An arginine on one of the target's helices sat against three heavy-chain loops of the starting antibody Fv, meeting a glutamate, a phenylalanine and another arginine. The target was a DUF3572 domain-containing protein from Pseudomonadota, possibly just one domain of it.

Target sequence: MKSEQAETIALQALSFLVRDDKLLSHFLMTTGLTPQELKKRIREPDLLGGVLDAILSNDTILLDFCNATSLSPETIVMARRALPGGFTIE

Starting Fv: VH: EVQLVESGGGLVQPGGSLRLSCAASGFTFSSYEMNWVRQAPGKGLEWVSWIRPDGSLSYYADSVKGRFTISRDNAKNSLSLQMNSLRDEDTAVYYCARVDVRSDDFGLDVWGQGTTVTVSS VL: DIQMTQSPSSVSASVGDRVTITCRASQGIFDSLAWYQQKPGKAPKFLIYAASSLQSGVPSRFSGSGSGTDFTLTISSLQPEDFATYYCLQNFIFPWTFGGGTKVEIK

In silico complex, binder last:
Amino acid sequence: MKSEQAETIALQALSFLVRDDKLLSHFLMTTGLTPQELKKRIREPDLLGGVLDAILSNDTILLDFCNATSLSPETIVMARRALPGGFTIE
Amino acid sequence: EVQLVESGGGLVQPGGSLRLSCAASGFTFSSYEMNWVRQAPGKGLEWVSWIRPDGSLSYYADSVKGRFTISRDNAKNSLSLQMNSLRDEDTAVYYCARVDVRSDDFGLDVWGQGTTVTVSS
Amino acid sequence: DIQMTQSPSSVSASVGDRVTITCRASQGIFDSLAWYQQKPGKAPKFLIYAASSLQSGVPSRFSGSGSGTDFTLTISSLQPEDFATYYCLQNFIFPWTFGGGTKVEIK
């Protein structure tokens, strides 16, 4: 998977995650980001990898995202691997 | 002195294609995120697309995804929008706009004059 | 997508009047709201960023306020050059979305 395709999927995932106030609050708390820092860093590959980690960490969120986008869970895993930190434990 | 100048607008039939260009001058183009924003006749502003400074990532409004491609040539200080499978609802003035990278707010601080695209039979 | 609801759609005012324009987001966007001014046949002009901060060169009669979902642009004493259409923009997340606009017309 090319890095541009992986980053595009991660931007879709971020838009999905942000639509739920509870998911957004959990993401900010888990990453330690302020809303301003999220806004600034939404454009960076290392933050985009972290968004996919948040999606992959919860099976219900992952399945809901995959249904909304018609992407497979395997495709999300491949996207994570194509972004910075992709060799980390899955 | 900072300038953006759009070109390439015109009349096209539904299903047709058109390529818009935006010439940048007076700033370090390769350091700035760029956008296309459009405005249908008598209507409000609609964000269309965004591209990263190095061109390695782009993103699109759902209304144009799969039909439009944003690109940039940093050696030529040029932004482009390739528009395929054009529809009547794509009729608008198209603006290119620069993101202010000097503040953490990411506002659209410099706009071109716009180029007009008309899609009709 | 975050919808931006702008009101009123138009306002008739006289020179010297106080004009207030509101913008409401469909979900929280913190302070990630910008305001733009557009005159007929011209590109938009950047006025306010981060809900309340004036862009360089913008007259002090313009002010912005709000956070979360409810935002306001105020012109404290309307001048002849202020007759224009005003737009809010949420720039928190993609896709970025504009409000529908508010036309400020001479009474």

Every structure and binding effect here was computed, not measured. Numbering runs sequentially along each chain, rather than by an antibody scheme. Each variant was built on and compared with the template, meaning the best design up to that point.

## Variant 1: three loops

For heavy-chain leucine 57 to tryptophan and phenylalanine 106 to tyrosine, with light-chain glycine 28 to leucine, predicted binding was higher. Heavy-chain Trp57 kept leucine's contacts with target Glu7 and Leu11, reached Glu4, Arg43 and Leu48, and hydrogen-bonded to Thr8. Heavy-chain Tyr106 traded packing on target Lys39 for a hydrogen bond to the Lys40 backbone, while light-chain Leu28 only grazed target Leu24. The broad indole plausibly helped, though no mutation was isolated. All three entered the template.

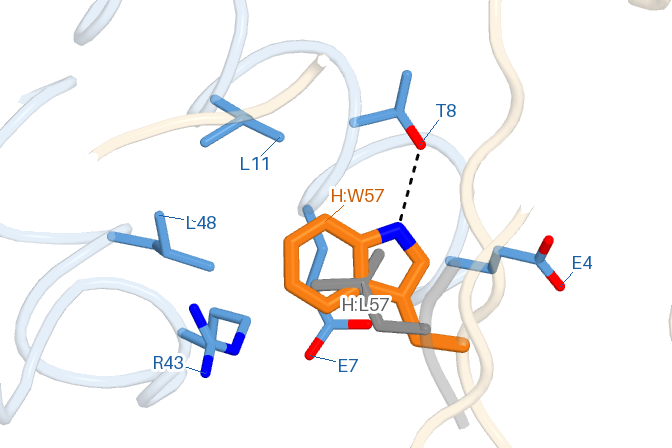
Heavy-chain leucine 57 (gray) to tryptophan (orange), with target residues including Glu7, Thr8 and Leu11 in blue. Dashes in these pictures mark polar contacts in a single prediction; only those that persist from model to model count as bonds in the text.

## Variant 2: light-chain 94

With light-chain phenylalanine 94 to proline, predicted recognition improved over the template. Phenylalanine had rested on target Leu11 and Arg43; proline contacted Leu11 and Ile42 and made a backbone hydrogen bond to Ser15. Its compact ring may have fitted this hydrophobic spot better. This became the template.

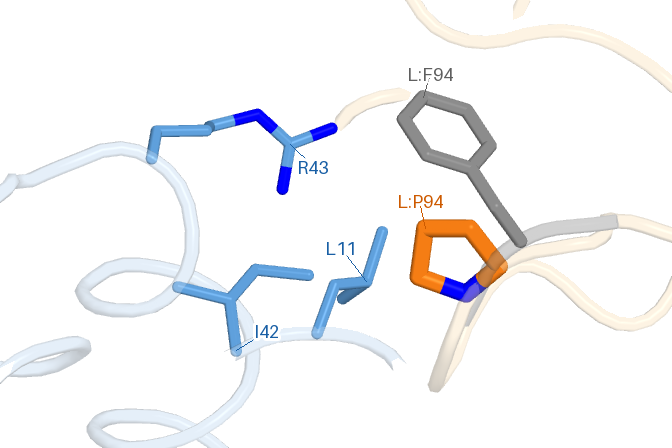
Light-chain phenylalanine 94 to proline, beside target Leu11, Ile42 and Arg43.

## Variant 3: heavy-chain 56

The heavy-chain serine 56 to aspartate variant was predicted to engage the target about as strongly as the template. Serine had skimmed target Glu4 and Glu7, and aspartate only brushed Glu7, so little changed. The template stayed.

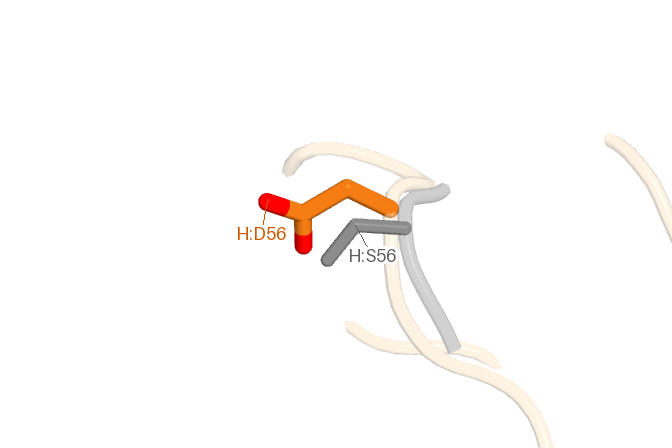
Heavy-chain serine 56 to aspartate, with no target residue near enough to draw.

## Variant 4: CDR-H2 and CDR-H3

The expected effect on affinity of heavy-chain arginine 52 to glutamine, serine 56 to histidine and tyrosine 106 to aspartate was severely detrimental. Glutamine lost arginine's salt bridge to target Glu7 and its hydrogen bond to the Arg43 backbone, and histidine made no lasting contact. Heavy-chain Trp57 also left target Glu4, Thr8 and Leu11. The aspartate formed salt bridges with target Lys39 and Arg43, apparently too little compensation.

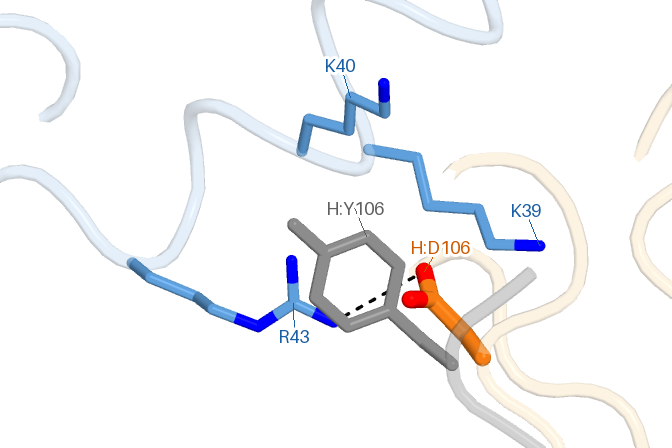
Heavy-chain tyrosine 106 to aspartate, beside target Lys39, Lys40 and Arg43.

## Variant 5: CDR-H2 and CDR-L1

The call for heavy-chain serine 56 to arginine and tyrosine 59 to aspartate, with light-chain phenylalanine 30 to tyrosine and serine 32 to threonine: predicted binding was sharply down. The complex could not be modelled reliably, so the new contacts were unknown. One suspect was putting a charge where heavy-chain Tyr59 had covered target Thr8 and Leu11.

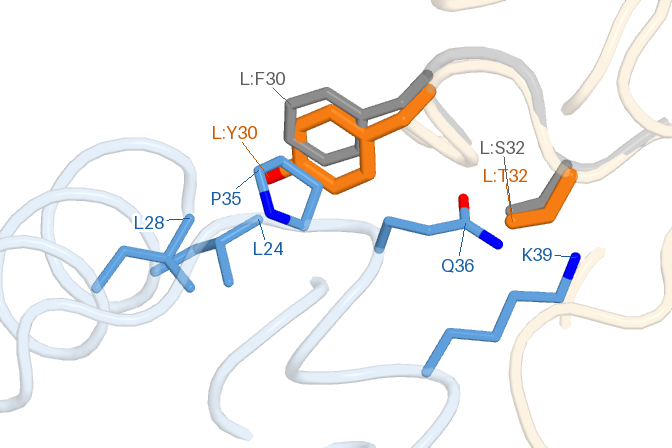
Light-chain phenylalanine 30 to tyrosine and serine 32 to threonine, overlaid on the earlier pose near target Leu24, Pro35 and Lys39.

## Variant 6: aromatic and branched residues

The variant with heavy-chain tryptophan 57 to tyrosine, plus light-chain phenylalanine 30 to tyrosine and isoleucine 93 to valine, was expected to bind far worse. Heavy-chain Tyr57 still hydrogen-bonded to target Thr8 but missed Leu48. Light-chain Tyr30 kept the same partners, and light-chain Val93 added target Val18. Heavy-chain Tyr59 lost target Thr8, and light-chain Pro94 lost its bond to target Ser15. These modest shifts did not fully explain so large a drop.

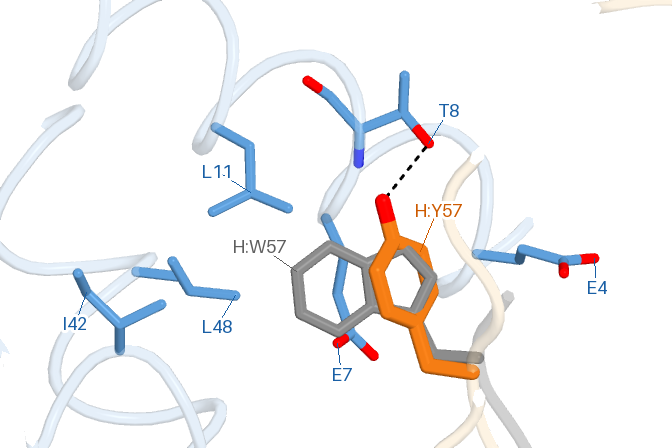
Heavy-chain tryptophan 57 to tyrosine, near target Glu7, Thr8, Leu11 and Leu48.

## Variant 7: charges and rings

For heavy-chain arginine 52 to lysine and tyrosine 106 to tryptophan, with light-chain phenylalanine 30 to glutamate, computed binding was lower. Lysine preserved the charge but not the salt bridge to target Glu7, and the new glutamate touched target Pro35 but no longer Leu24. Tryptophan kept tyrosine's partners. Either loss could have contributed.

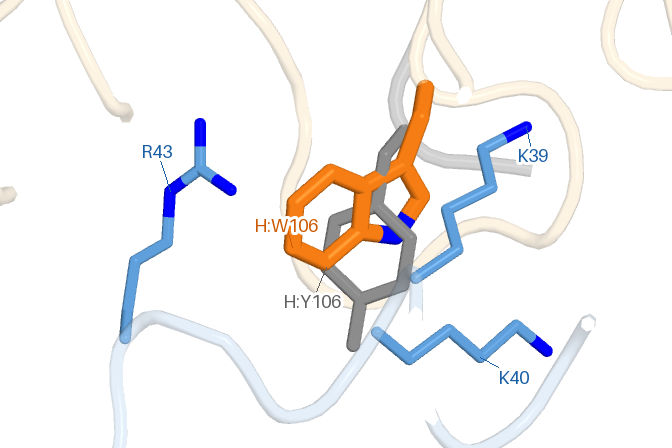
Heavy-chain tyrosine 106 to tryptophan, beside target Lys39, Lys40 and Arg43.

## Variant 8: heavy-chain 102

In the heavy-chain arginine 102 to serine variant, modelled recognition roughly equalled the template's. Neither residue held a target contact. Heavy-chain Asp105 gained a salt bridge to target Lys39 without evident benefit, and the mutation was not kept.

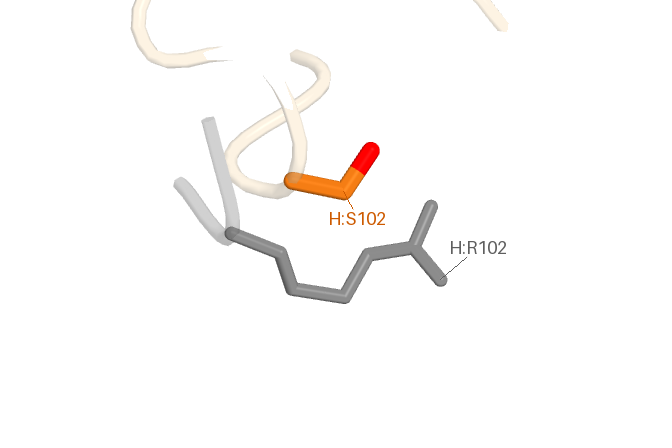
Heavy-chain arginine 102 to serine, with no target residue in drawing range.

## Variant 9: light-chain 27

The light-chain glutamine 27 to leucine variant engaged the target about as strongly as the template in the prediction. Leucine exchanged a hydrogen bond to the target Val18 backbone for packing on that residue, and still lay against Arg19. It looked like an even trade, and the template stayed.

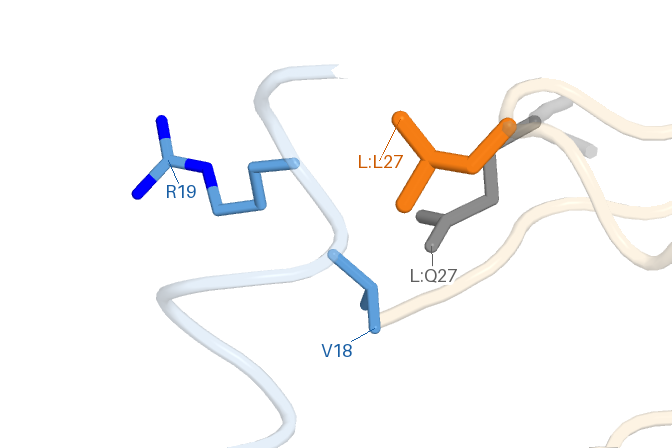
Light-chain glutamine 27 to leucine, beside target Val18 and Arg19.

## Variant 10: light-chain 91

The predicted effect on affinity of light-chain asparagine 91 to glutamate was detrimental. Asparagine had hydrogen-bonded to target Lys39, whereas glutamate hardly touched it. Opposite charges still need suitable geometry, which the longer side chain probably lacked.

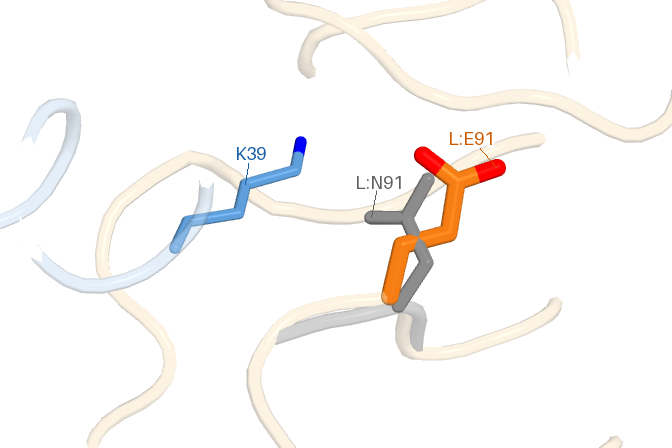
Light-chain asparagine 91 to glutamate, beside target Lys39.

## Variant 11: four positions

The call for heavy-chain arginine 52 to tyrosine and serine 56 to asparagine, with light-chain phenylalanine 30 to tryptophan and proline 94 to tyrosine: computed binding was far down. No trustworthy pose emerged. Removing the salt-bridge partner of target Glu7, or crowding target Leu11 and Ile42 where proline had sat, might have been responsible.

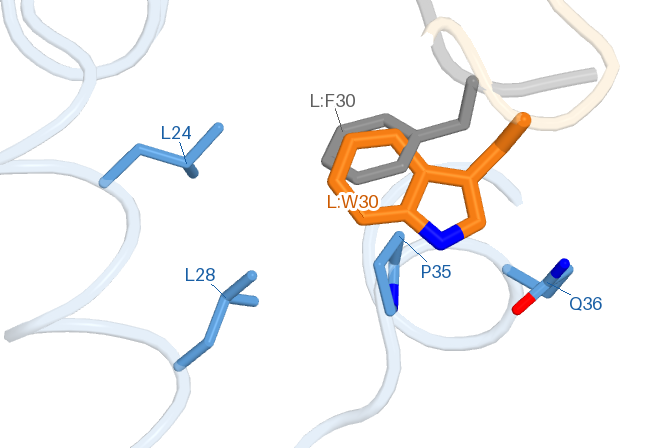
Light-chain phenylalanine 30 to tryptophan, near target Leu24, Leu28, Pro35 and Gln36.

## Variant 12: both chains

The variant with heavy-chain tryptophan 57 to serine, plus light-chain leucine 28 to glycine and proline 94 to isoleucine, was predicted to bind much worse. Its placement was also uncertain. Serine could hardly have matched tryptophan's coverage of target Glu4, Glu7, Leu11 and Leu48, but the other mutations could not be cleared.

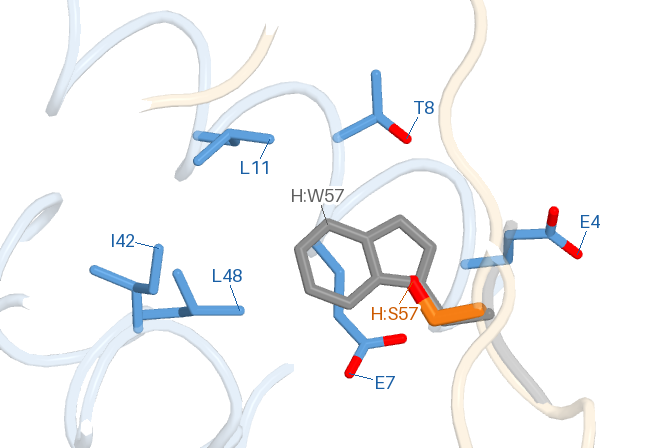
Heavy-chain tryptophan 57 to serine, overlaid on the earlier pose near target Glu7, Thr8 and Leu11.

## Variant 13: heavy-chain 56 again

For heavy-chain serine 56 to arginine alone, predicted binding was lower. Arginine found no stable partner, although serine had been near target Glu4 and Glu7. Heavy-chain Arg52 and Trp57 lost their hydrogen bonds to target Arg43 and Thr8, respectively. Since aspartate had been tolerated, the bulk or positive charge may have unsettled the loop.

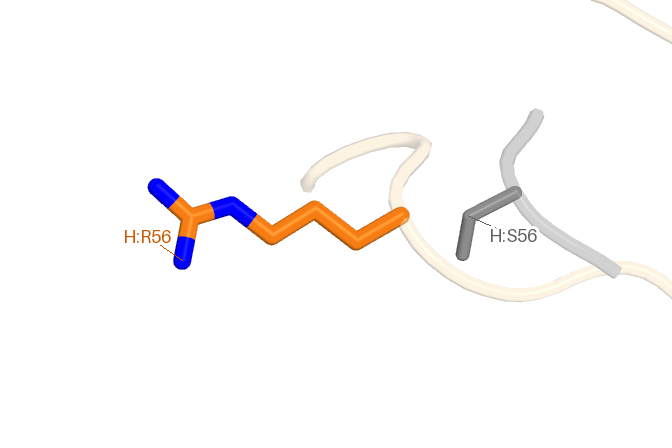
Heavy-chain serine 56 to arginine, with no target residue close enough to show.

## Variant 14: peripheral positions

With heavy-chain glycine 55 to tyrosine, serine 56 to aspartate and arginine 102 to serine, plus light-chain glutamine 27 to tyrosine, predicted recognition improved. Light-chain Tyr27 stayed against target Arg19 but lost glutamine's bond to Val18, and the three heavy-chain residues made little or no contact. Elsewhere, heavy-chain Trp50 gained packing on target Ile42 as light-chain Ile93 lost it, and heavy-chain Asp105 formed a salt bridge with target Lys39.

The aspartate and serine mutations had each been neutral alone, which suggested the tyrosines or a combined effect; the contacts did not settle it. All four entered the template.

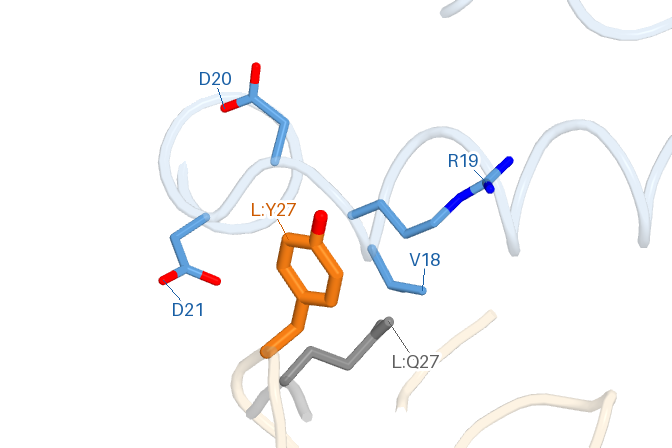
Light-chain glutamine 27 to tyrosine, beside target Val18, Arg19, Asp20 and Asp21.

## Variant 15: CDR-H3 and the light chain

The variant with heavy-chain aspartate 104 to leucine, plus light-chain leucine 28 to tyrosine and asparagine 91 to tyrosine, was modelled as engaging far less strongly than the template. Heavy-chain Leu104 replaced a backbone hydrogen bond to target Gln36 with packing on Gln36 and Lys40. Light-chain Tyr28 only skimmed target Asp21, where leucine had packed, and light-chain Tyr91 lost the bond to target Lys39. The salt bridge from heavy-chain Arg52 to target Glu7 also went. These polar losses probably outweighed new contacts, including light-chain Asp31 pairing with target Lys39.

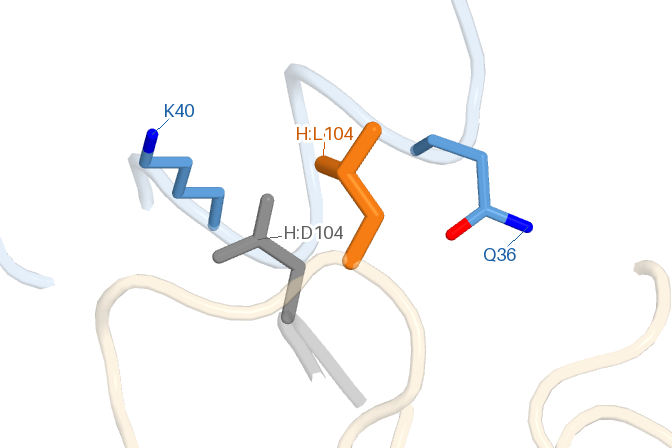
Heavy-chain aspartate 104 to leucine, beside target Gln36 and Lys40.

## Variant 16: reversions and a valine

The expected effect on affinity of heavy-chain tyrosine 106 to phenylalanine, with light-chain tyrosine 27 to glutamine, leucine 28 to glycine and isoleucine 93 to valine, was detrimental. Phenylalanine added target Lys39, glutamine regained its bond to target Val18, and valine kept isoleucine's partners. However, glycine gave up target Asp21, while heavy-chain Trp50 lost target Ile42 and heavy-chain Trp57 its bond to target Thr8. Those losses may have added up.

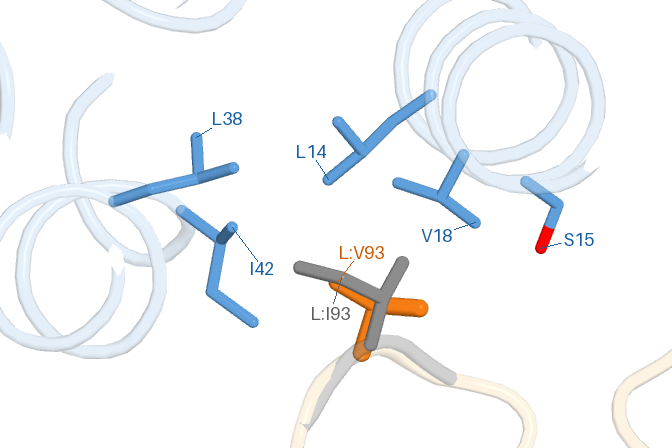
Light-chain isoleucine 93 to valine, near target Leu14, Val18 and Ile42.

## Variant 17: smaller side chains

The call for heavy-chain aspartate 56 to serine and serine 58 to alanine, with light-chain tyrosine 27 to glutamine and isoleucine 93 to valine: predicted binding was down. Alanine lost only a faint touch on target Thr8, and the other three kept their positions' contacts, so the cause was unclear. The two light-chain mutations were shared with variant 16, making them suspects, though neither was isolated.

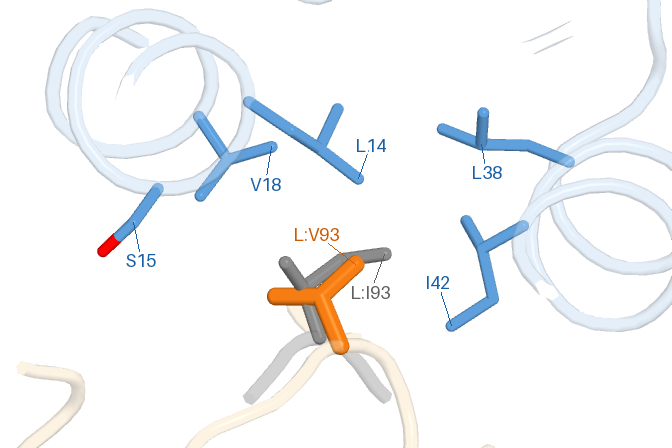
Light-chain isoleucine 93 to valine, among target Leu14, Ser15, Val18, Leu38 and Ile42.

## Variant 18: CDR-H3 and CDR-L1

The variant with heavy-chain tyrosine 106 to phenylalanine, plus light-chain leucine 28 to phenylalanine and serine 32 to glycine, was expected to bind worse. Heavy-chain Phe106 added packing on target Lys39, but light-chain Gly32 lost serine's hydrogen bond to that lysine, and light-chain Phe28 scarcely met target Asp21. The missing serine hydroxyl was one plausible cause.

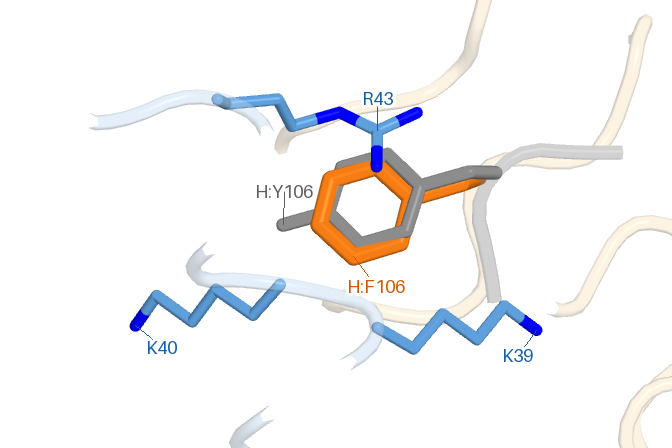
Heavy-chain tyrosine 106 to phenylalanine, beside target Lys39, Lys40 and Arg43.

## What the predictions favored

Variant 14 was the best design, with far better predicted binding than the start. It carried heavy-chain Tyr55, Asp56, Trp57, Ser102 and Tyr106, and light-chain Tyr27, Leu28 and Pro94.

Final Fv: VH: EVQLVESGGGLVQPGGSLRLSCAASGFTFSSYEMNWVRQAPGKGLEWVSWIRPDYDWSYYADSVKGRFTISRDNAKNSLSLQMNSLRDEDTAVYYCARVDVSSDDYGLDVWGQGTTVTVSS VL: DIQMTQSPSSVSASVGDRVTITCRASYLIFDSLAWYQQKPGKAPKFLIYAASSLQSGVPSRFSGSGSGTDFTLTISSLQPEDFATYYCLQNFIPPWTFGGGTKVEIK

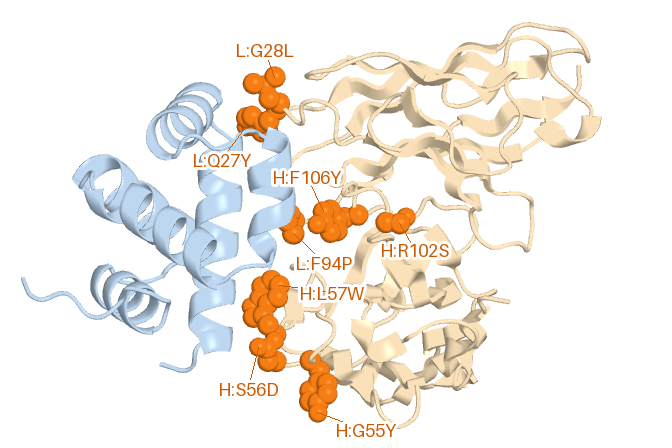
The final complex, with the target pale blue, the binder pale orange and side chains changed from the start as orange spheres.

On the target's first helix, the predictions favored broad aromatics, heavy-chain Trp57 and Tyr59, over Thr8 and Leu11, with heavy-chain Arg52 pairing with target Glu7. The hydrophobic surface suited compact light-chain Pro94 on target Leu11 and Ile42, the only gain traced to one mutation. Light-chain Ile93 covered target Leu14 and Val18, and light-chain Phe30 covered target Leu24 and Pro35.

At the basic patch, the favored design met target Arg43 with an acid and two rings: heavy-chain Glu33, Trp50 and Tyr106. Target Lys39 took small, neutral hydrogen-bond partners, light-chain Ser32 and Asn91, alongside heavy-chain Asp105.

The clearest things to avoid were glutamate at light-chain 91 and arginine at heavy-chain 56. Replacing heavy-chain Arg52 or light-chain Phe30, or shrinking heavy-chain Trp57, also accompanied poorer predicted binding every time, although those changes were only tested in combinations.